Our target is an F-box domain-containing protein from Gigasporaceae.

Target sequence: MIFQSKSRQKQRRSYFQSLAPETFLQICTYLSPIDLLSLSKVCKQFYNDLSIVESSTTIQKIWQQSRLKFMPYRILGPPKGMNERNYIRLLIEEKCLFCGKKSRTSKTYWDIGVRACLSCFKKRTTTGYQLFCSDPTACKILRFIPYTKAKNGTKTYWKFLIKSKINEYNSLFENDRFEWFCQQSKQVESIECELASRWHEDYINKLK

Starting minibinder: MEEYQRRATKLLTKMRNAKDKEERQRLFNEMHQLFLEELAKLLEEGASEEEIELLKAMYDVVKDDYNYSFDDDDN

Computed backbone of the complex, before any changes:
């Protein structure tokens, strides 16, 4: 007869940590995105298995299939440069990236792939009007920067994207500028199509 | 171009503070005239394509602000 008293809790934690890798992964295939995130916070071993070893196609598939199964209106995959786990965190967690607070005003800003509260969004963005008044030479690169429209239609731009784009432009030799503009125009068109799709998916998810 | 930016900033500020739609429209018409004057000046001076594109980009901001300012009614 197995002795069950206080060693049972220790044994259960040790039991989970001693599971064969394939058994652990099989259990993970039944878990929702919220459950997977919770499991990754239980101990360093599970965190490492689910988040740090993200180059494994098996782990990526577990997160992806969990999203597709439990979030059926989130069909779009992660943005370029974002793994499935961080994408799921972006979709589920309500914390602002910049201040760390949970807020009902938080939303996902797909132009930079972050969740931010309204206050941090307002601090870190500017309008064409504000640039016209303070740094009008920046106006020439605005057409290459994705924007968020306010309800009144005002185009709002992330300050760090403006700074980054200006730095790119200023680092060019004069002979390279035309080709750079052509490249930027192609790039922004592709980005705008992707952003439109992601905003549409957000809209559909809010209706449900 | 600095003189254009200075004059346009004053008009743009007045336009955002306009009391009614008629004053707002009148100020926008002044902005348009100012743009055409500066464009004509640049063309006469043989300005670079980059300078002309900057002027056009600045005027695009003016047009956006007229149509989509924070203070507009439901126009």
């Amino acid at each position: 007869m197995i002795f069950q008293s206080k060693s049972r809790q220790k044994q259960r934690r040790s039991y989970f940590q001693s599971l064969a890798p394939e058994t652990f992964l099989q259990i993970c295939t039944y878990l929702s995105p919220i459950d997977l995130l919770s499991l990754s916070k239980v101990c360093k071993q599970f965190y490492n298995d689910l988040s740090i070893v993200e180059s494994s196609t098996t782990i990526q598939k577990i997160w992806q299939q969990s999203r597709l199964k439990f979030m059926p209106y989130r069909i779009l995959g992660p943005p370029k440069g974002m793994n499935e786990r961080n994408y799921i965190r972006l979709l589920i967690e309500e914390k602002c990236l910049f201040c760390g607070k949970k807020s009902r005003t938080s939303k996902t800003y797909w132009d930079i792939g972050v969740r931010a509260c309204l206050s941090c969004f307002k601090k870190r963005t500017t309008t064409g009007y504000q640039l016209f008044c303070s740094d009008p030479t920046a106006c020439k690169i605005l057409r290459f920067i994705p924007y968020t429209k306010a309800k009144n239609g005002t185009k709002t731009y992330w300050k760090f994207l403006i700074k980054s784009k200006i730095n790119e432009y200023n680092s060019l030799f004069e002979n390279d500028r035309f080709e750079w503009f052509c490249q930027q125009s192609k790039q922004v068109e592709s980005i705008e199509c992707e952003l439109a799709s992601r905003w549409h998916e957000d809209y559909i998810n809010k209706l449900k | 171009m600095e003189e254009y930016q200075r004059r346009a900033t004053k008009l743009l500020t007045k336009m955002r503070n306009a009391k009614d739609k008629e004053e707002r429209q009148r100020l926008f018409n002044e902005m348009h005239q100012l743009f055409l004057e500066e464009l004509a000046k640049l063309l006469e001076e043989g300005a670079s394509e980059e300078e002309i594109e900057l002027l056009k980009a600045m005027y695009d901001v003016v047009k956006d602000d007229y149509n989509y300012s924070f203070d507009d009614d439901d126009n």

None of these binders has been made or tested; every structure and every effect on binding is a prediction.

## Design 1: S69V

With S69V in place, the binder's hold on the target is predicted to stay about the same. The binder's S69 sits in a loop and only grazes the target's N152, and valine finds no steady partner. We keep the starting sequence as the template, our best design so far and the base for each new mutation.

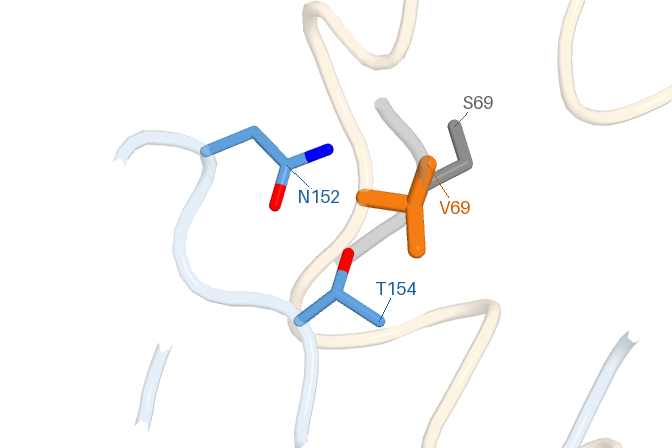
S69V near the target's N152 and T154, with the old side chain in gray, the new one in orange and target residues in blue. Each close-up shows one of several predicted models, with close polar atoms joined by dashes; the description keeps to bonds found in a majority of the models.

## Design 2: D72T

The prediction places D72T about level with the template. Further along the same binder loop, threonine rests against the target's N152, which aspartate only brushed. Elsewhere, the binder's E50 is no longer close to the like charge of the target's E174. Both changes sound helpful, yet they bring no clear gain.

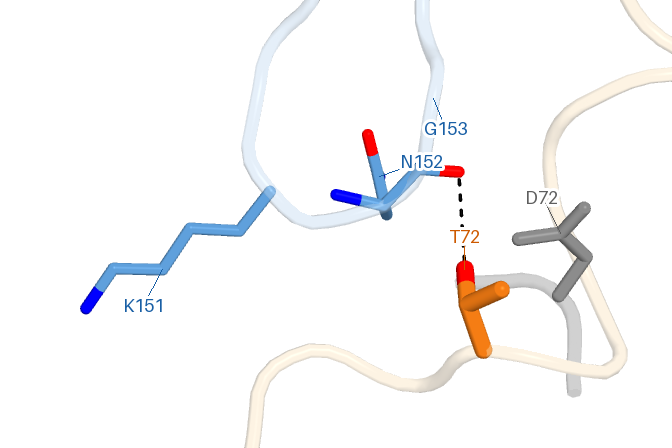
D72T with the target's K151, N152 and G153, the old binder laid onto the new pose.

## Design 3: E53H

In the E53H variant, the modelled hold on the target is essentially unchanged. Now we are on the binder's third helix, where glutamate has only a glancing contact with the target's R143. Histidine leans on the target's K140 instead, apparently an even exchange.

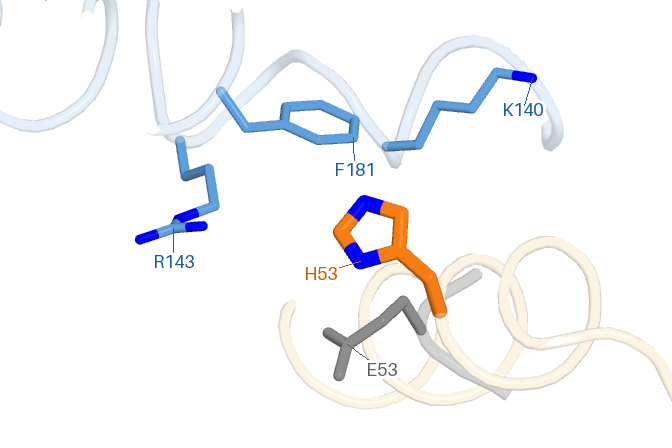
E53H with the target's K140, R143 and F181.

## Design 4: D65F

We expect D65F to make the binder engage the target no differently. Aspartate, also on helix 3, lies against the target's Y129, and so does phenylalanine. You might think an aromatic ring would be better company for a tyrosine, but this site shows no clear preference between the two.

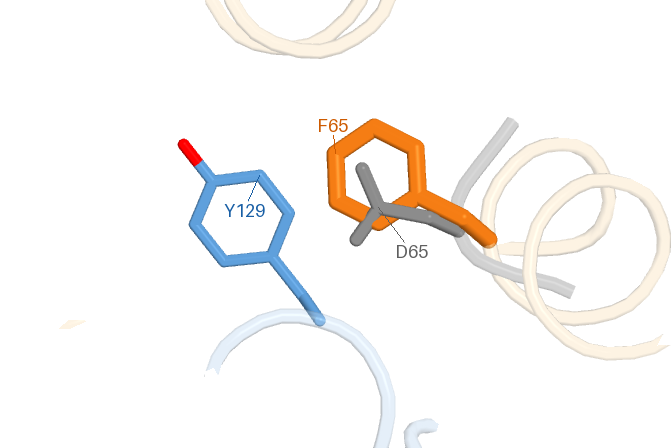
D65F beside the target's Y129.

## Design 5: E53V

Put simply, the E53V binder is predicted to stick much as before. Valine gives up the faint contact with the target's R143 and gains nothing lasting. Glutamate, histidine and valine all fare alike here, which suggests that this helix 3 position carries little of the interface.

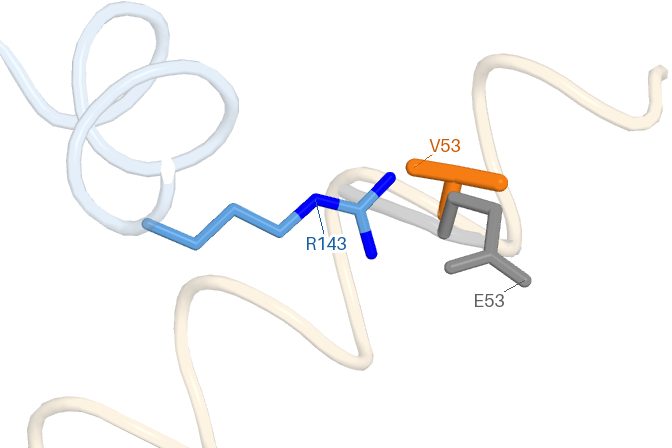
E53V near the target's R143.

## Design 6: Y68N

Given Y68N, the computed grip holds roughly steady. The binder's tyrosine, on helix 3, sits against the target's G153 and T154. Asparagine keeps both contacts and adds a hydrogen bond to the G153 backbone. So the ring seems dispensable, although trading it for this hydrogen bond earns no advantage.

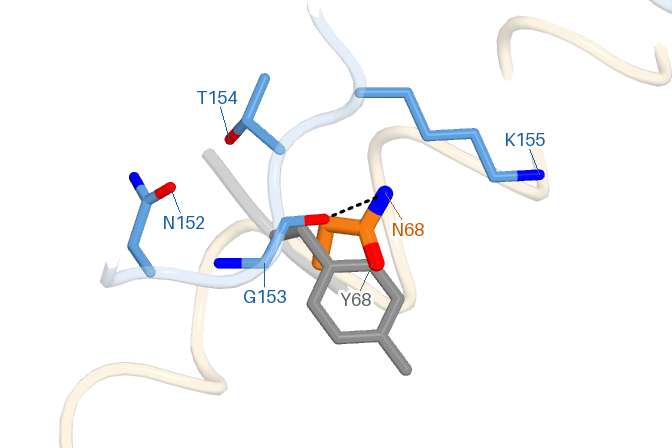
Y68N with the target's N152, G153, T154 and K155.

## Design 7: F70V

F70V comes out about even with the template in predicted binding. Neither phenylalanine nor valine keeps in steady touch with the target from this loop position, so shrinking the side chain presumably has little to disturb.

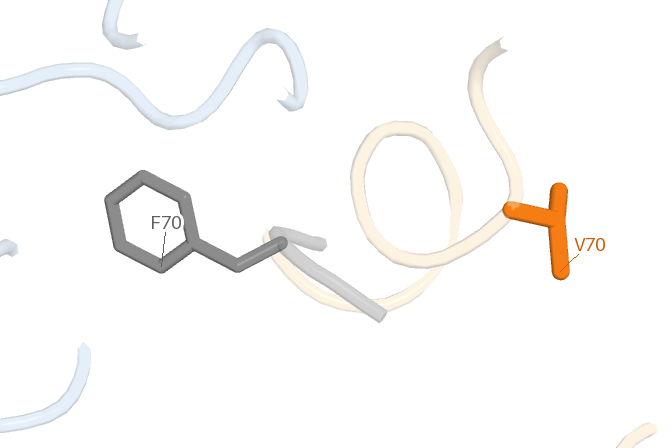
F70V, the old binder laid onto the new pose, with no target residue close enough to draw.

## Design 8: D72E

For the D72E variant, the expected hold is again about the same. Glutamate keeps the charge and reaches one carbon further from the binder's loop, settling against the target's N152 and hydrogen bonding to its backbone. As with threonine, closer contact here does not pay, perhaps because a flexible tail is costly to pin down. Our template is still the starting sequence.

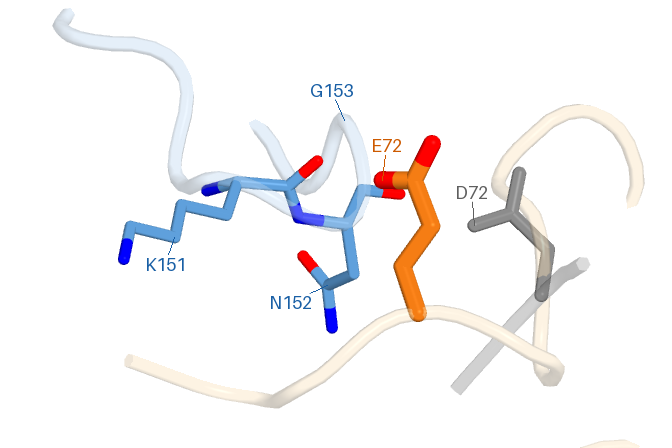
D72E with the target's K151, N152 and G153, the old binder laid onto the new pose.

## Design 9: Y68S

We can note Y68S as making the binder bind better in the model. Serine touches the same target residues as tyrosine, G153 and T154, so the contacts alone don't explain the gain. Possibly a side chain smaller than either tyrosine or asparagine lets helix 3 sit more comfortably against this glycine. Y68S goes into the template.

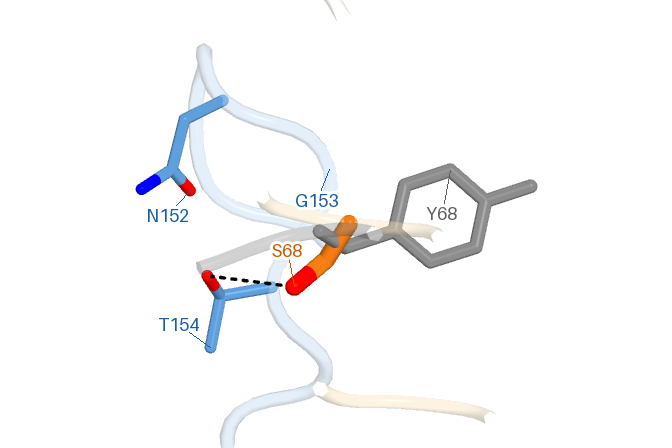
Y68S with the target's N152, G153 and T154.

## Design 10: V61S

In plain terms, V61S is predicted to make the binder stick far less tightly. The binder's valine, on helix 3, nestles among the target's G128, F132 and C139. With serine, no reliable bound arrangement emerges, so we cannot read its contacts. The likely trouble is that a small, polar side chain is a poor filler for this greasy patch. We keep the valine.

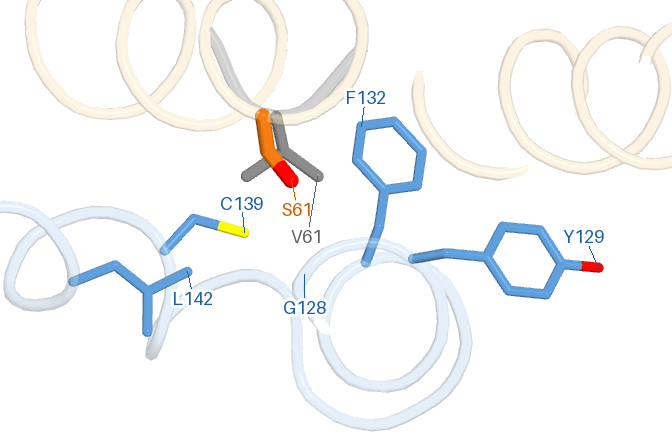
V61S with the target's G128, Y129, F132, C139 and L142, the variant laid onto the earlier design's pose.

## Design 11: R16K

Once R16K is present, the hold is expected to loosen. Arginine, on the binder's first helix, lies against the target's Y129, whereas lysine has no steady contact. The binder's S68 also loses touch with the target's G153 and T154. Both side chains are positive, so what matters is probably arginine's reach and its flat guanidinium group, which suits an aromatic neighbour. Arginine stays.

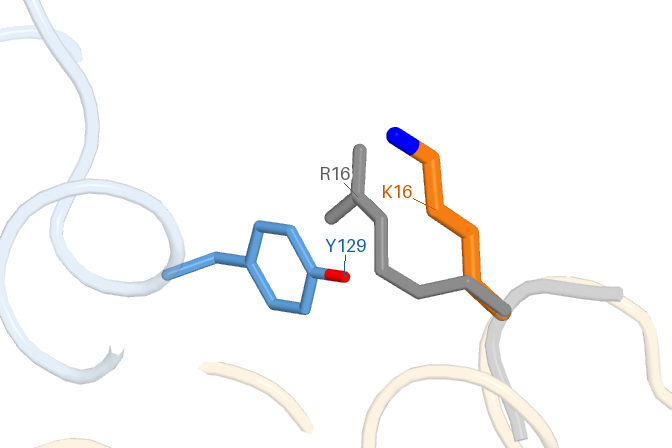
R16K beside the target's Y129.

## Design 12: L54M

The calculation puts L54M below the template. Leucine, on helix 3, fits against the target's T137 and K140, and with methionine the binder's placement becomes uncertain. Both are hydrophobic, so we can guess that leucine's branched shape suits this spot better than a longer, floppier chain. We leave this mutation behind.

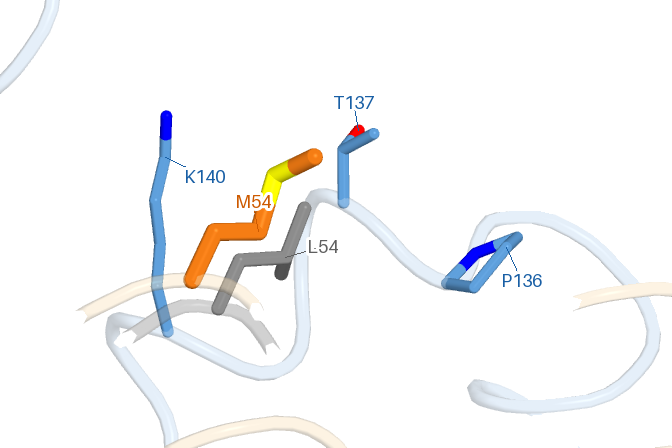
L54M with the target's P136, T137 and K140.

## Design 13: D64S

In the D64S variant, the predicted hold is much weaker. The binder's aspartate, on helix 3, sits against the target's K155 and forms a salt bridge with it. Serine has no charge to offer, and the variant yields no trustworthy complex. That points to the charge pair as an anchor, and the template retains it.

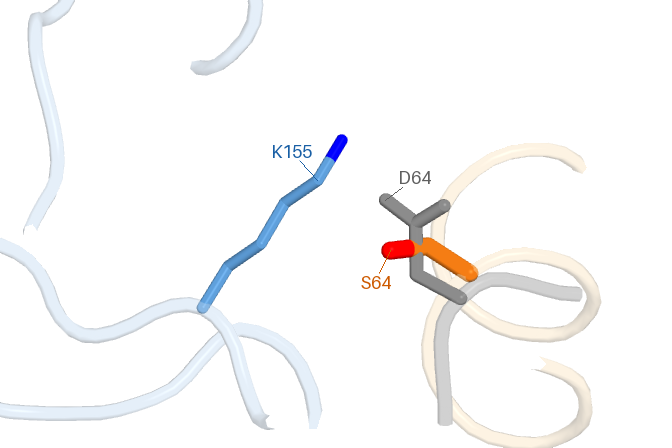
D64S beside the target's K155.

## Design 14: E50S

E50S is computed to leave binding much as it was. In the starting complex, this helix 3 glutamate forms a salt bridge with the target's R177 but also lies near the negatively charged E174. Serine drops both and hydrogen bonds to the target's K140. Attraction and repulsion may have roughly cancelled, which would make this salt bridge easier to spare than the one at D64. The template keeps E50.

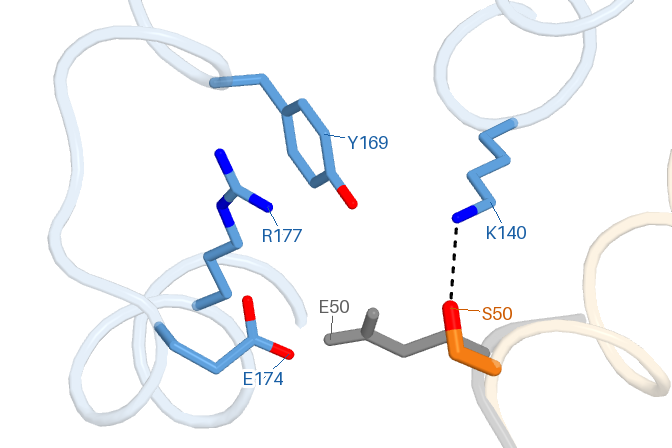
E50S with the target's K140, Y169, E174 and R177.

## Design 15: L12Y

Simply put, L12Y is predicted to make the binder stick far more tightly. Leucine, on helix 1, meets the target's Y129 and F132. Tyrosine has the same partners, but its broad ring plausibly covers those two aromatics better.

The surroundings shift too. The binder's T13 now reaches the target's Y129, while its Q5 and T9 let go of the target's C133 and its V61 parts from F132. The gain comes despite those losses, and we carry L12Y forward alongside Y68S.

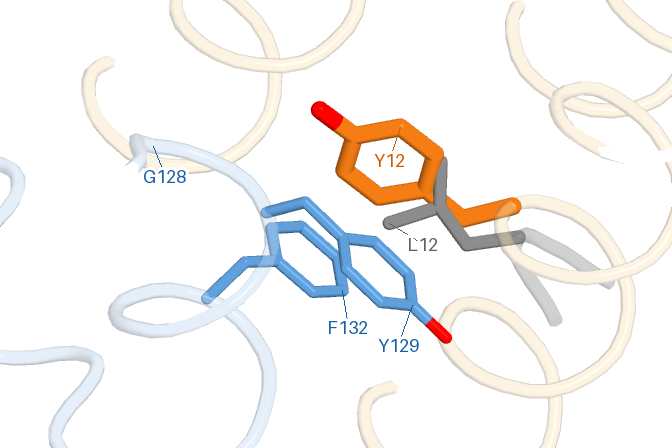
L12Y with the target's G128, Y129 and F132.

## Design 16: S69L

With S69L added, the modelled grip tightens. In the current template this loop serine has no steady contact, and leucine only skims the target's N152, G153 and T154. Elsewhere, the binder's R16 gains a hydrogen bond to the target's T154 and its V61 meets L142, while its Q5 leaves P136.

The benefit may therefore be indirect, through a small reseating of the binder. Valine made no clear difference here, though on an earlier template, so we cannot credit hydrophobicity alone. We keep S69L.

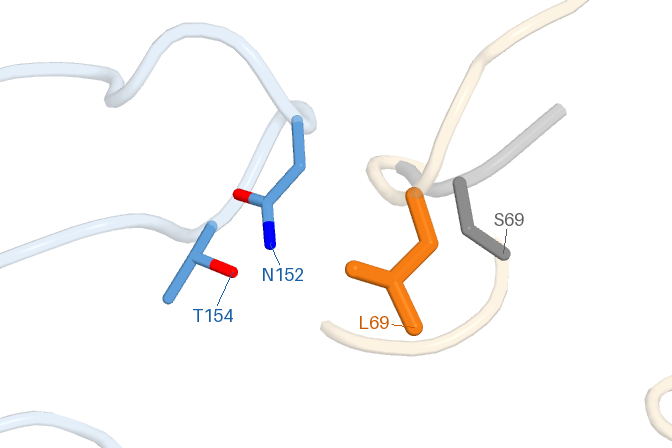
S69L near the target's N152 and T154.

## What this target wants

The best design is L12Y/Y68S/S69L, with a confidently modelled interface and far better predicted binding than the start.

Final sequence: MEEYQRRATKLYTKMRNAKDKEERQRLFNEMHQLFLEELAKLLEEGASEEEIELLKAMYDVVKDDYNSLFDDDDN

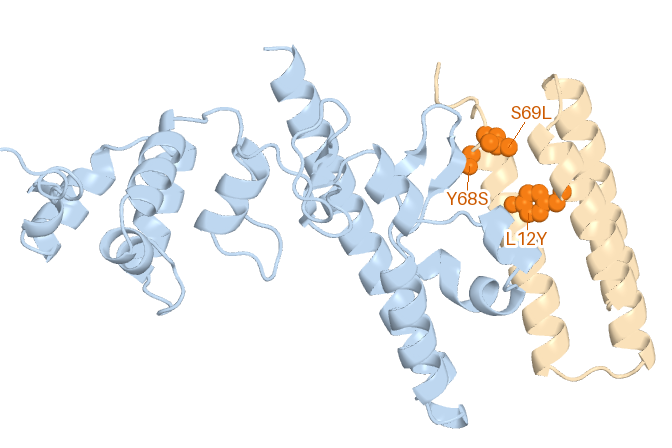
The whole final complex, with the target in pale blue, the binder in pale orange and the side chains that differ from the start as orange spheres.

The predictions favor a binder that covers the target's Y129 and F132 from helix 1, with tyrosine at position 12 and arginine at 16. On helix 3, they favor branched hydrophobic side chains: L54 against the target's T137 and K140, and V61 against its G128, C139 and L142. The binder's A8, A57, M58 and V62 complete this surface, though we never varied them.

Toward the target's stretch from N152 to K155, the predictions favor aspartate at binder position 64 to pair with K155, a small serine at 68, which in the final complex hydrogen bonds to the G153 backbone, and leucine at 69.

They argue against serine at 61 or 64, and against the seemingly conservative R16K and L54M. The mutations tried at binder positions 50, 53, 65, 70 and 72 change little, even when they add a contact or a hydrogen bond.